The starting design was a nanobody that sat across a helix and the neighbouring acidic loops of its target, a predicted nucleotidyltransferase from Eubacteriales.

Target sequence: MVQTNAVKENINKLINDLQKKNIRVSYIVLYGSHAKGRAGKDSDIDIAVISPDFGQNPLNDSKVVYKSIFNLDIEPNFDVKTFSLEEFEKNNHYFVKEIKRTGKKIYPSV

Starting nanobody sequence: QVQLVESGGGLVQAGGSLRLSCAASGSVSSSANVGWYRQAPGKQRELVAAIFGIDGGLYADSVKGRFTLSRDNAKNTVYLQMNSLKPEDTAVYYCNVRQGGNYWGQGTQVTVSS

Structure prediction before any mutation:
Amino acid sequence: MVQTNAVKENINKLINDLQKKNIRVSYIVLYGSHAKGRAGKDSDIDIAVISPDFGQNPLNDSKVVYKSIFNLDIEPNFDVKTFSLEEFEKNNHYFVKEIKRTGKKIYPSV
Amino acid sequence: QVQLVESGGGLVQAGGSLRLSCAASGSVSSSANVGWYRQAPGKQRELVAAIFGIDGGLYADSVKGRFTLSRDNAKNTVYLQMNSLKPEDTAVYYCNVRQGGNYWGQGTQVTVSS
């Protein structure tokens, strides 16, 4: 499992940048091979970003998050899925079930 | 390991066009994030355009409507078509591939004269 201080610091940088853009972040969930501790050396880190401000324009939601990631020069790179809070809570997306089953909520932190 | 080589830069008059190419050597996934950054003298490097995932794309506000990013996975090459060039577009342009890590080319100079 990759939950290093570096990953948590990069997640905090991303959250801060999104908040400066008036995007509230409800959850960030680490999932996929990194959540399972099976990630390869050059694998992206799979994260889901859940916001009540997402859902109106899913393509734009993704662009906003990726623009923050690219400007922050985060390494290793994040592979991002975006969900509205409603979408995530109601399992309205086929990836949501897999993310909930395999993922670890890393924001808010305990 | 990925190596990137940019080409297509040069001197052009304002209003002109250039097409930048970035040839990758090594294995680049069709879903890798790819893009272009630029750095003018005395300024920080800034994002110009990027493709994220398979079908996503974004552009800096200063280049929207003038620049078009594309990729040709069969040729392992990324392109930046730059139209309606302005003197403020003068910079060194860097190709970028994000696939776990960040990979950068050496840059290609674009100079737009008034």

The structures and binding effects described here, however plausible, were computed and not measured. Residues are numbered sequentially along each chain, without an antibody scheme.

The target's helical Phe70 lay among binder residues Asn33 (CDR1), Leu47 (framework), Ala50, Phe52 and Leu58 (CDR2) and Arg98 (CDR3), and its backbone accepted a hydrogen bond from framework Tyr37. CDR3 also made polar contacts with target Asp44, Asp73, Glu75 and Asn77. Every mutation below was in the binder, and each mutant was built on and compared with the best design up to then, called the working design.

The first mutant combined Ala50Pro and Gly101Ala. Ala50 had rested against target Phe70, while Gly101 in CDR3 grazed target Glu75. The pair was predicted to be strongly deleterious, and no reliable pose emerged. Proline may have distorted the backbone beneath Phe70, though neither mutation was tested alone.

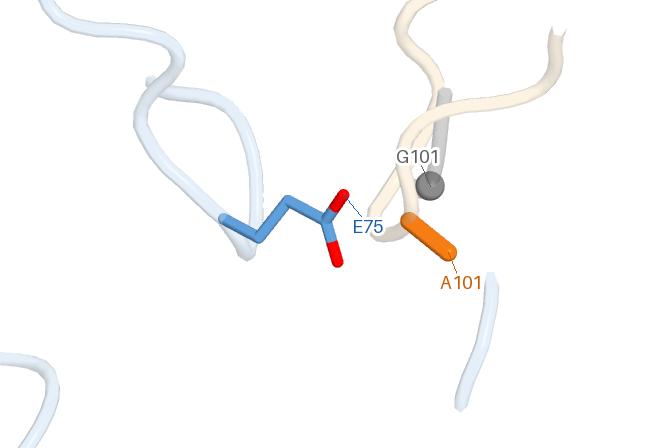
Gly101Ala is shown near Glu75, with the old side chain in gray, the new one in orange and the target's residues in blue. In every panel, a dashed line is a polar contact in that particular model; the text goes by what most predictions agree on, which may be fewer bonds.

Gln99Arg and Gly100Gln changed CDR3, where Gln99 had brushed target Asp42 and Asp44 and the Gly100 backbone had hydrogen-bonded to target Asp44 and Asn77. Computed binding went down. Arg99 formed a salt bridge with Asp44, but the Asn77 bond disappeared and binder Phe52 and Leu58 left Phe70. The new charge pair apparently could not repay those losses.

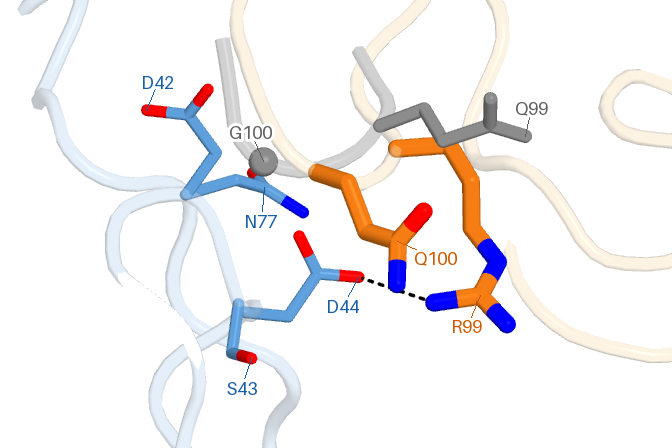
Gln99Arg and Gly100Gln are shown with target Asp42, Ser43, Asp44 and Asn77.

Leu58Met replaced a side chain lying along target Lys63, Tyr66, Lys67 and Phe70. It was predicted to be severely damaging, and the binder could not be placed with confidence. Both residues are hydrophobic, so leucine's shape probably mattered.

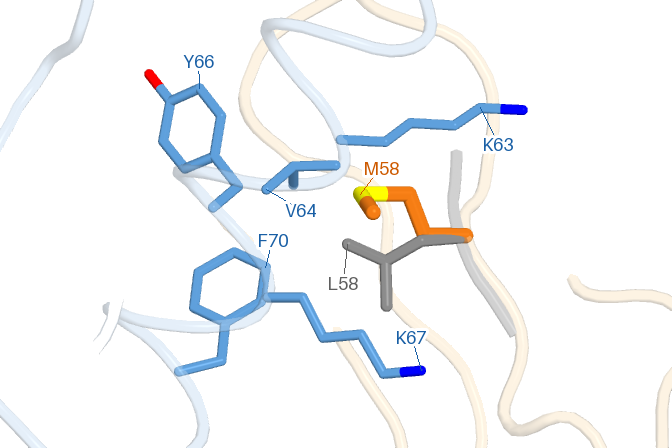
Leu58Met is laid onto the earlier pose beside target Lys63, Tyr66, Lys67 and Phe70.

Gly56Asn added a side chain at a CDR2 position with no consistent target contact. It was predicted to be beneficial and entered the working design. Asn56 settled against target Leu59, while binder Tyr37 gained packing against Phe70 and binder Asp61 formed a salt bridge with target Lys67. Covering more of the helix may have steadied the pose.

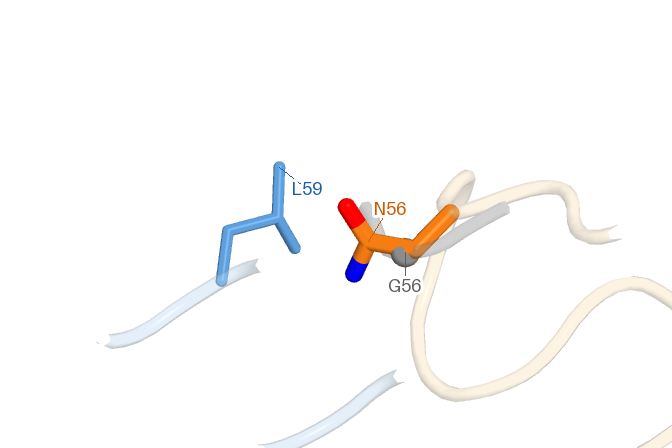
Gly56Asn is shown with target Leu59.

Leu58Ile came with Gly100Leu. Leu58 had touched target Tyr66, Lys67 and Phe70, and the Gly100 backbone had bonded to target Asp42, Asp44 and Asn77. This mutant was predicted to be harmful. Ile58 kept the same partners, whereas Leu100 only skimmed target Asp42 and Ser43, making the lost backbone bonds the likelier cause.

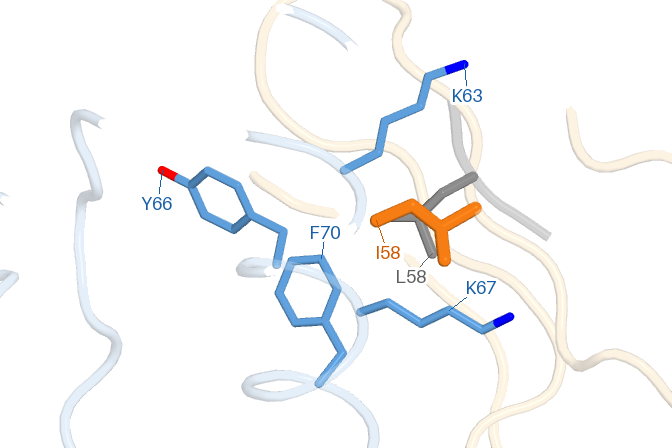
Leu58Ile is shown with target Lys63, Tyr66, Lys67 and Phe70.

Asn56Phe and Arg98Ser altered two loops. Asn56 had contacted target Leu59; Arg98 had lain against target Phe70 and Asn77, paired with Asp73 and bonded to the Ile74 backbone. Computed binding went down sharply, leaving no trustworthy pose. Serine's short reach or phenylalanine's bulk could have been responsible.

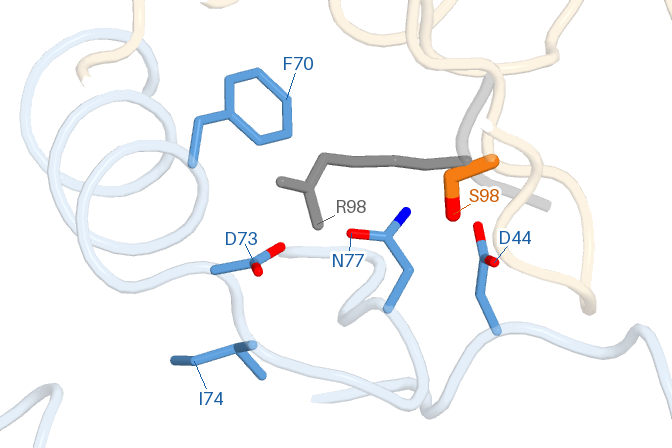
Arg98Ser is laid onto the earlier pose among target Asp44, Phe70, Asp73, Ile74 and Asn77.

Arg98Lys and Gly100Asn replaced the arginine paired with target Asp73 and the glycine bonded to target Asp42, Asp44 and Asn77. The combination was predicted to be neutral and was not kept. Lys98 still leaned on Phe70 and Asn77, but both it and binder Asn102 lacked a link to Asp73. Asn100 bonded to Asp44 through backbone and side chain, and binder Gly101 and Asn102 gained bonds to Asn77, perhaps balancing the losses.

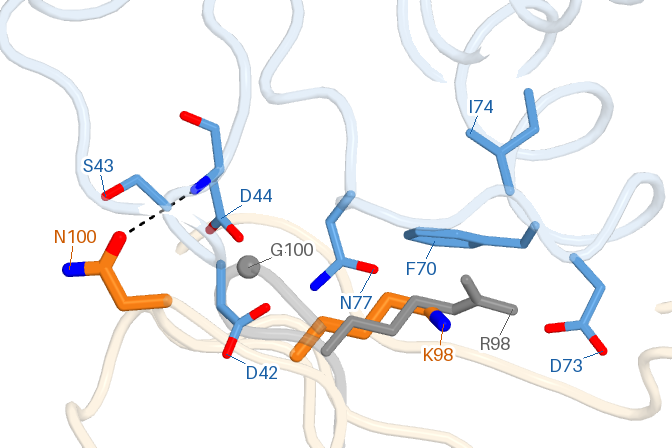
Arg98Lys and Gly100Asn are shown with target Asp42, Asp44, Phe70, Asp73 and Asn77.

Asn56Phe was next paired with Gly100Ile, changing the contact with target Leu59 and the turn bonded to target Asp42, Asp44 and Asn77. The mutant was predicted to be highly deleterious. Without a dependable pose, contacts could not show which larger side chain was at fault.

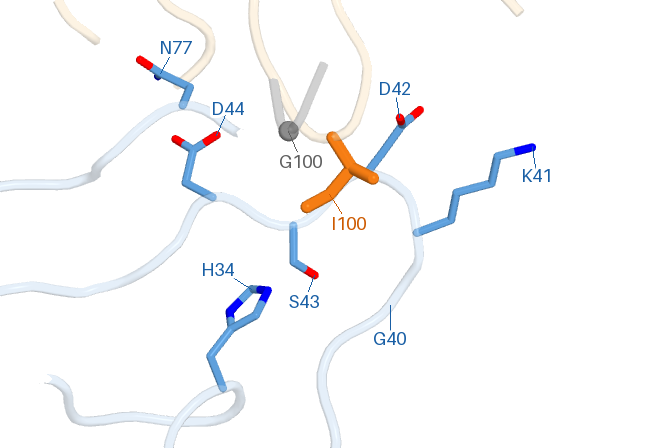
Gly100Ile is laid onto the earlier pose near target Asp42, Ser43, Asp44 and Asn77.

Asn33Tyr and Phe52Tyr enlarged two neighbours of target Phe70; Phe52 had also touched target Ser62, Lys63 and Tyr66. Together they were predicted to be very harmful, and the pose became uncertain. Crowding around Phe70 was one possible reason.

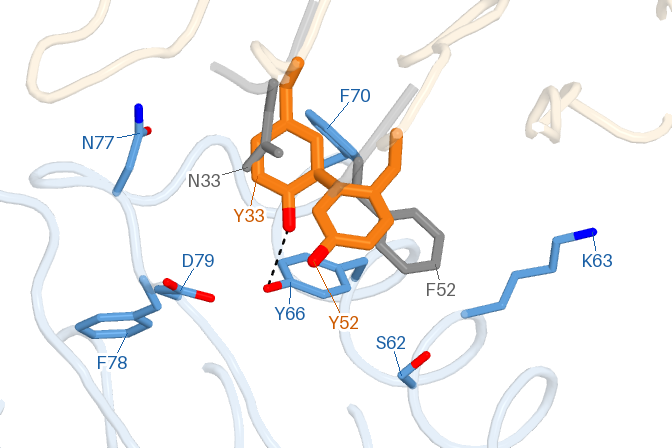
Asn33Tyr and Phe52Tyr are shown with target Ser62, Lys63, Tyr66, Phe70 and Asn77.

Tyr59Leu in CDR2 accompanied Gly100Arg. Both original residues had used backbone hydrogen bonds, Tyr59 to target Lys67 and Gly100 to target Asp42, Asp44 and Asn77. Computed binding went far down. Leu59 scarcely reached Lys67, and Arg100 merely rested on Asp42. A positive charge near the acidic loop seemed no substitute for the lost bonds.

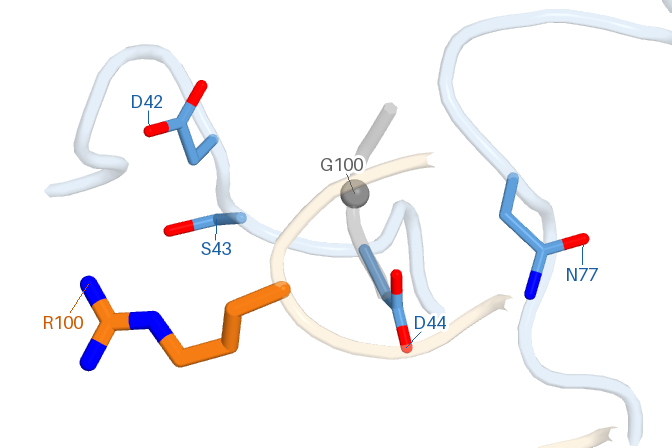
Gly100Arg is shown with target Asp42, Ser43, Asp44 and Asn77.

Gly100Pro and Tyr103Val changed that same glycine and a CDR3 tyrosine hydrogen-bonded to target Asp42. The pair was predicted to be damaging. Pro100 touched Asp42 without any of glycine's bonds, and Val103 had no stable contact. This fitted their chemistry, since proline lacks a backbone NH and valine lacks a hydroxyl.

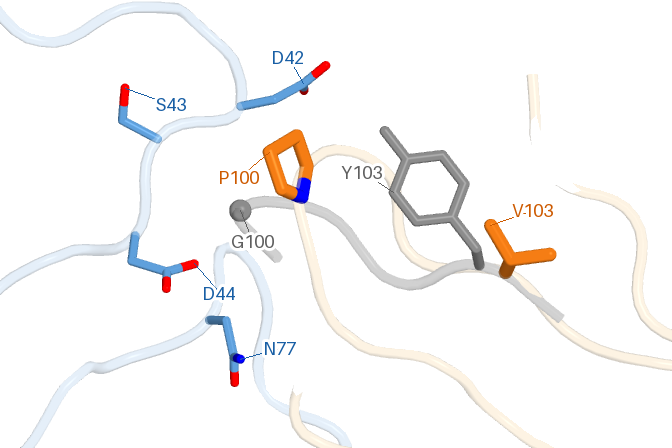
Gly100Pro and Tyr103Val are shown with target Asp42, Ser43, Asp44 and Asn77.

Phe52Val and Gly100Glu replaced the ring spanning target Ser62, Lys63, Tyr66 and Phe70 and the glycine beside target Asp42 and Asp44. They were predicted to be strongly deleterious, with no convincing placement of the binder. Lost helix coverage and repulsion between acidic groups were both plausible causes.

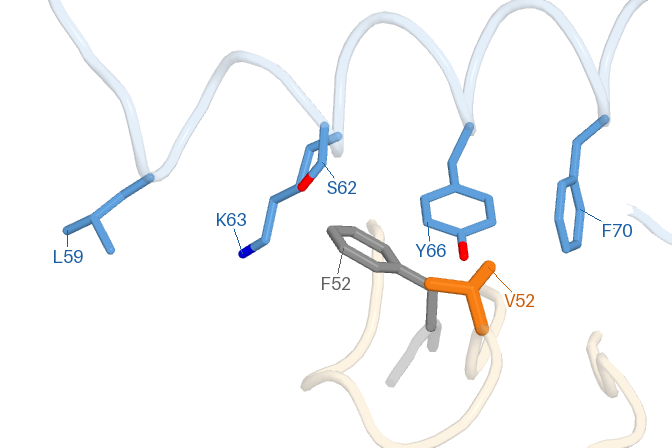
Phe52Val is shown with target Leu59, Ser62, Lys63, Tyr66 and Phe70.

Asn33Val exchanged a polar neighbour of target Phe70 for a branched hydrophobic one. Computed binding went down steeply, and no pose was reliable. Asparagine's shape or polarity may have supported CDR1 in a way valine could not.

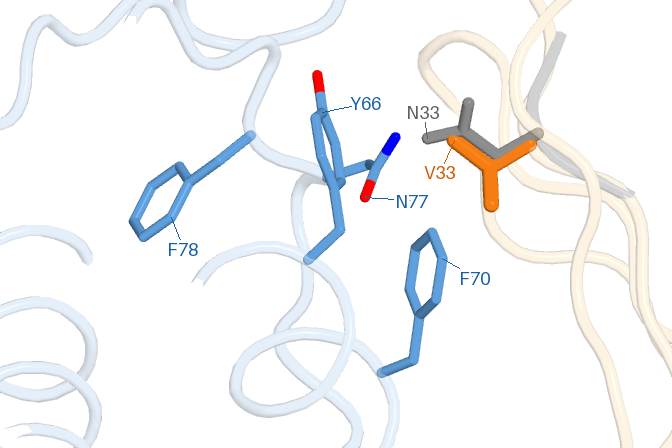
Asn33Val is laid onto the earlier pose beside target Tyr66, Phe70, Asn77 and Phe78.

Phe52Tyr alone added a hydroxyl to the ring contacting target Ser62, Lys63, Tyr66 and Phe70. It was predicted to be tolerated, and the working design stayed as it was. Tyr52 retained all but Ser62, while binder Asn56 lost target Leu59. An aromatic ring seemed sufficient here, which implicated Asn33Tyr, alone or in combination, in the earlier double mutant's result.

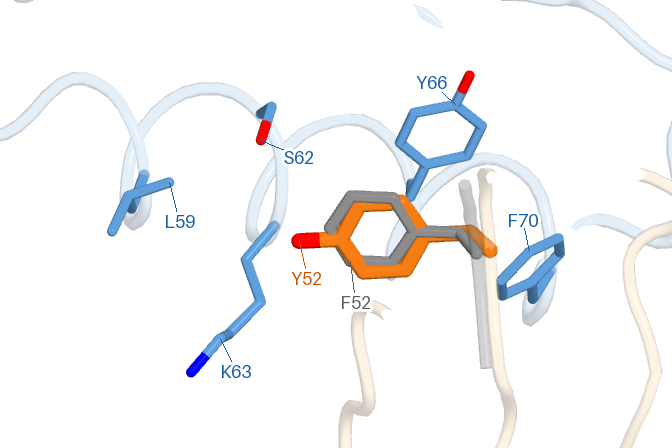
Phe52Tyr is shown with target Leu59, Ser62, Lys63, Tyr66 and Phe70.

Ala32Val changed a CDR1 residue with no lasting target contact, and Asn102Gln lengthened a CDR3 side chain bonded to target Asp73. The pair was predicted to be advantageous, and both were carried forward. Val32 still made no regular contact, and Gln102 kept the bond. Binder Leu47 reached target Asn71, and binder Arg98 gained a bond to the target's Ile69 backbone while losing its salt bridge. Binder Tyr37 and Leu58 lost packing against Phe70. These mixed changes did not clearly explain the gain.

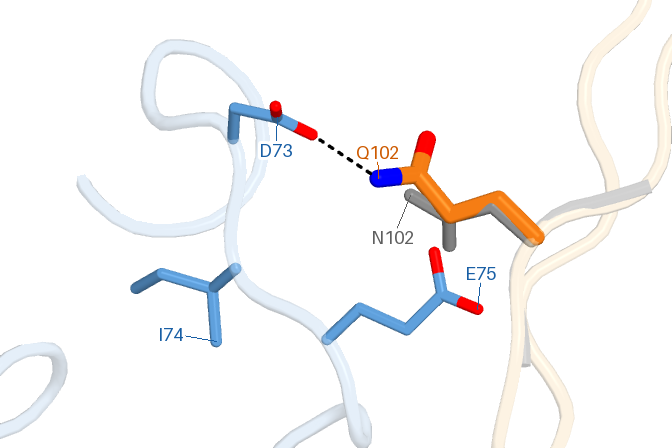
Asn102Gln is shown with target Asp73, Ile74 and Glu75.

Gly57Thr and Gly101Arg replaced a CDR2 glycine whose backbone bonded to target Lys63 and a CDR3 glycine that lightly touched target Glu75. Computed binding went up, and both joined the working design. Thr57 preserved the bond, Arg101 lay against Glu75, and the binder's Gln102 backbone gained a bond to Glu75. Arginine plausibly suited this acidic patch, although no salt bridge appeared, and threonine may have helped by stiffening CDR2.

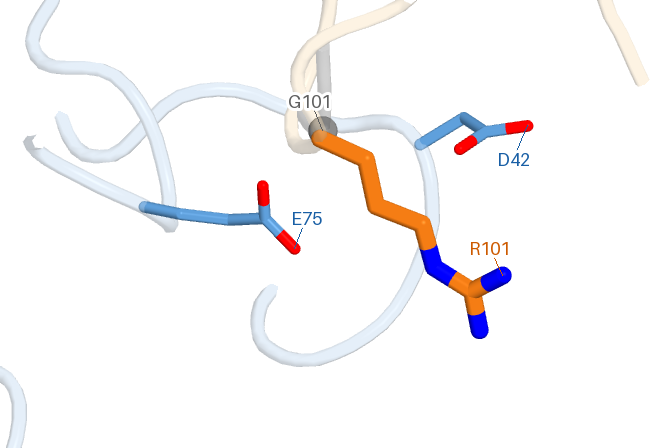
Gly101Arg is shown with target Asp42 and Glu75.

Leu58Tyr put an aromatic ring where leucine had touched target Tyr66 and Lys67. It was predicted to be severely harmful. Tyr58 contacted Lys63 and Lys67 instead. Binder Asn56 gained hydrogen bonds to the helix and Phe52 traded target Ser62 for Phe70, but Ala50 lost Phe70. The larger ring probably shifted CDR2 into a poorer fit.

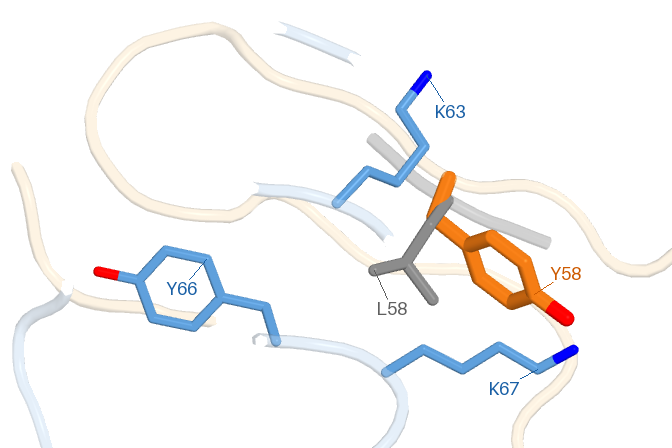
Leu58Tyr is shown with target Lys63, Tyr66 and Lys67.

Asn33Leu and Gly35Val added hydrophobic bulk to CDR1, where Asn33 had rested on target Phe70 and Gly35 had just reached it. The mutant was predicted to be highly damaging. Both new side chains and binder Leu58 contacted Phe70, yet binder Arg98 lost its bonds to the target backbone at Phe70 and Leu72, and Phe52 lost target Ser62. Filling this space may have displaced the helix.

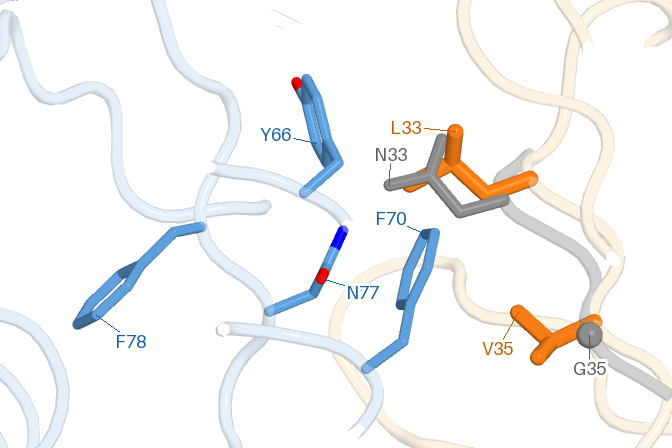
Asn33Leu and Gly35Val are shown with target Tyr66, Phe70, Asn77 and Phe78.

Asn56Gly and Arg101Gly removed the side chains touching target Leu59 and Glu75. This double reversion was predicted to be deleterious. The Leu59 contact vanished and the Glu75 contact faded, while the backbones of binder Thr57, Tyr59 and Gln102 lost their bonds to the target. One or both side chains apparently helped position their neighbours.

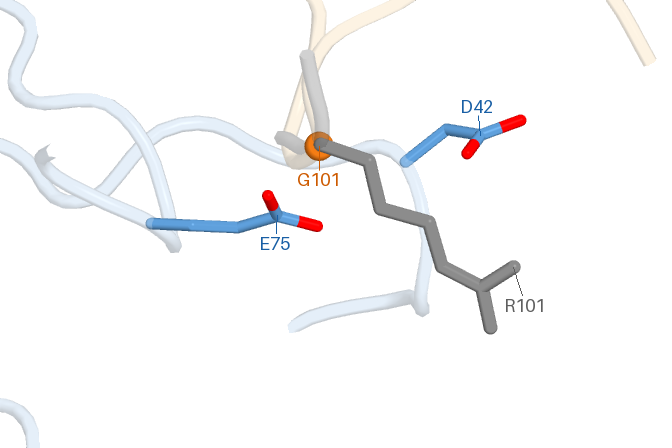
Arg101Gly is shown with target Asp42 and Glu75.

The best design overall carried Ala32Val, Gly56Asn, Gly57Thr, Gly101Arg and Asn102Gln. Its interface was modelled with confidence, and its computed binding was far above that of the start.

Final sequence: QVQLVESGGGLVQAGGSLRLSCAASGSVSSSVNVGWYRQAPGKQRELVAAIFGIDNTLYADSVKGRFTLSRDNAKNTVYLQMNSLKPEDTAVYYCNVRQGRQYWGQGTQVTVSS

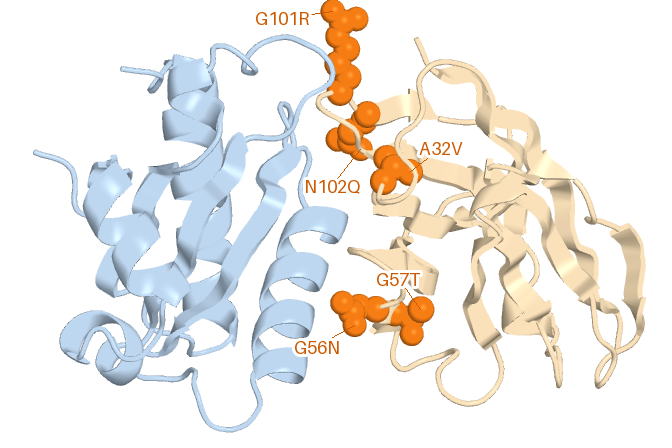
The whole final complex is shown with the target in pale blue, the binder in pale orange and the side chains that differ from the start as orange spheres.

The predictions favored a binder that cradled target Phe70 with Asn33, Tyr37, Leu47, Ala50 and a long basic residue at 98. Along the helix they favored an aromatic ring at binder position 52, asparagine at 56 and leucine at 58, with the backbones of 57 and 59 bonding to the target's lysines. Against the acidic loops they favored a polar CDR3 with Gly100, Arg101, Gln102 and Tyr103, although those positions were changed only in pairs.

They disfavored hydrophobic or bulky replacements for binder Asn33, substitutes for Leu58, and most changes involving Gly100, where only asparagine appeared in a tolerated mutant. Added packing or charge was generally predicted to be a poor exchange for the backbone hydrogen bonds that held the loops to the target.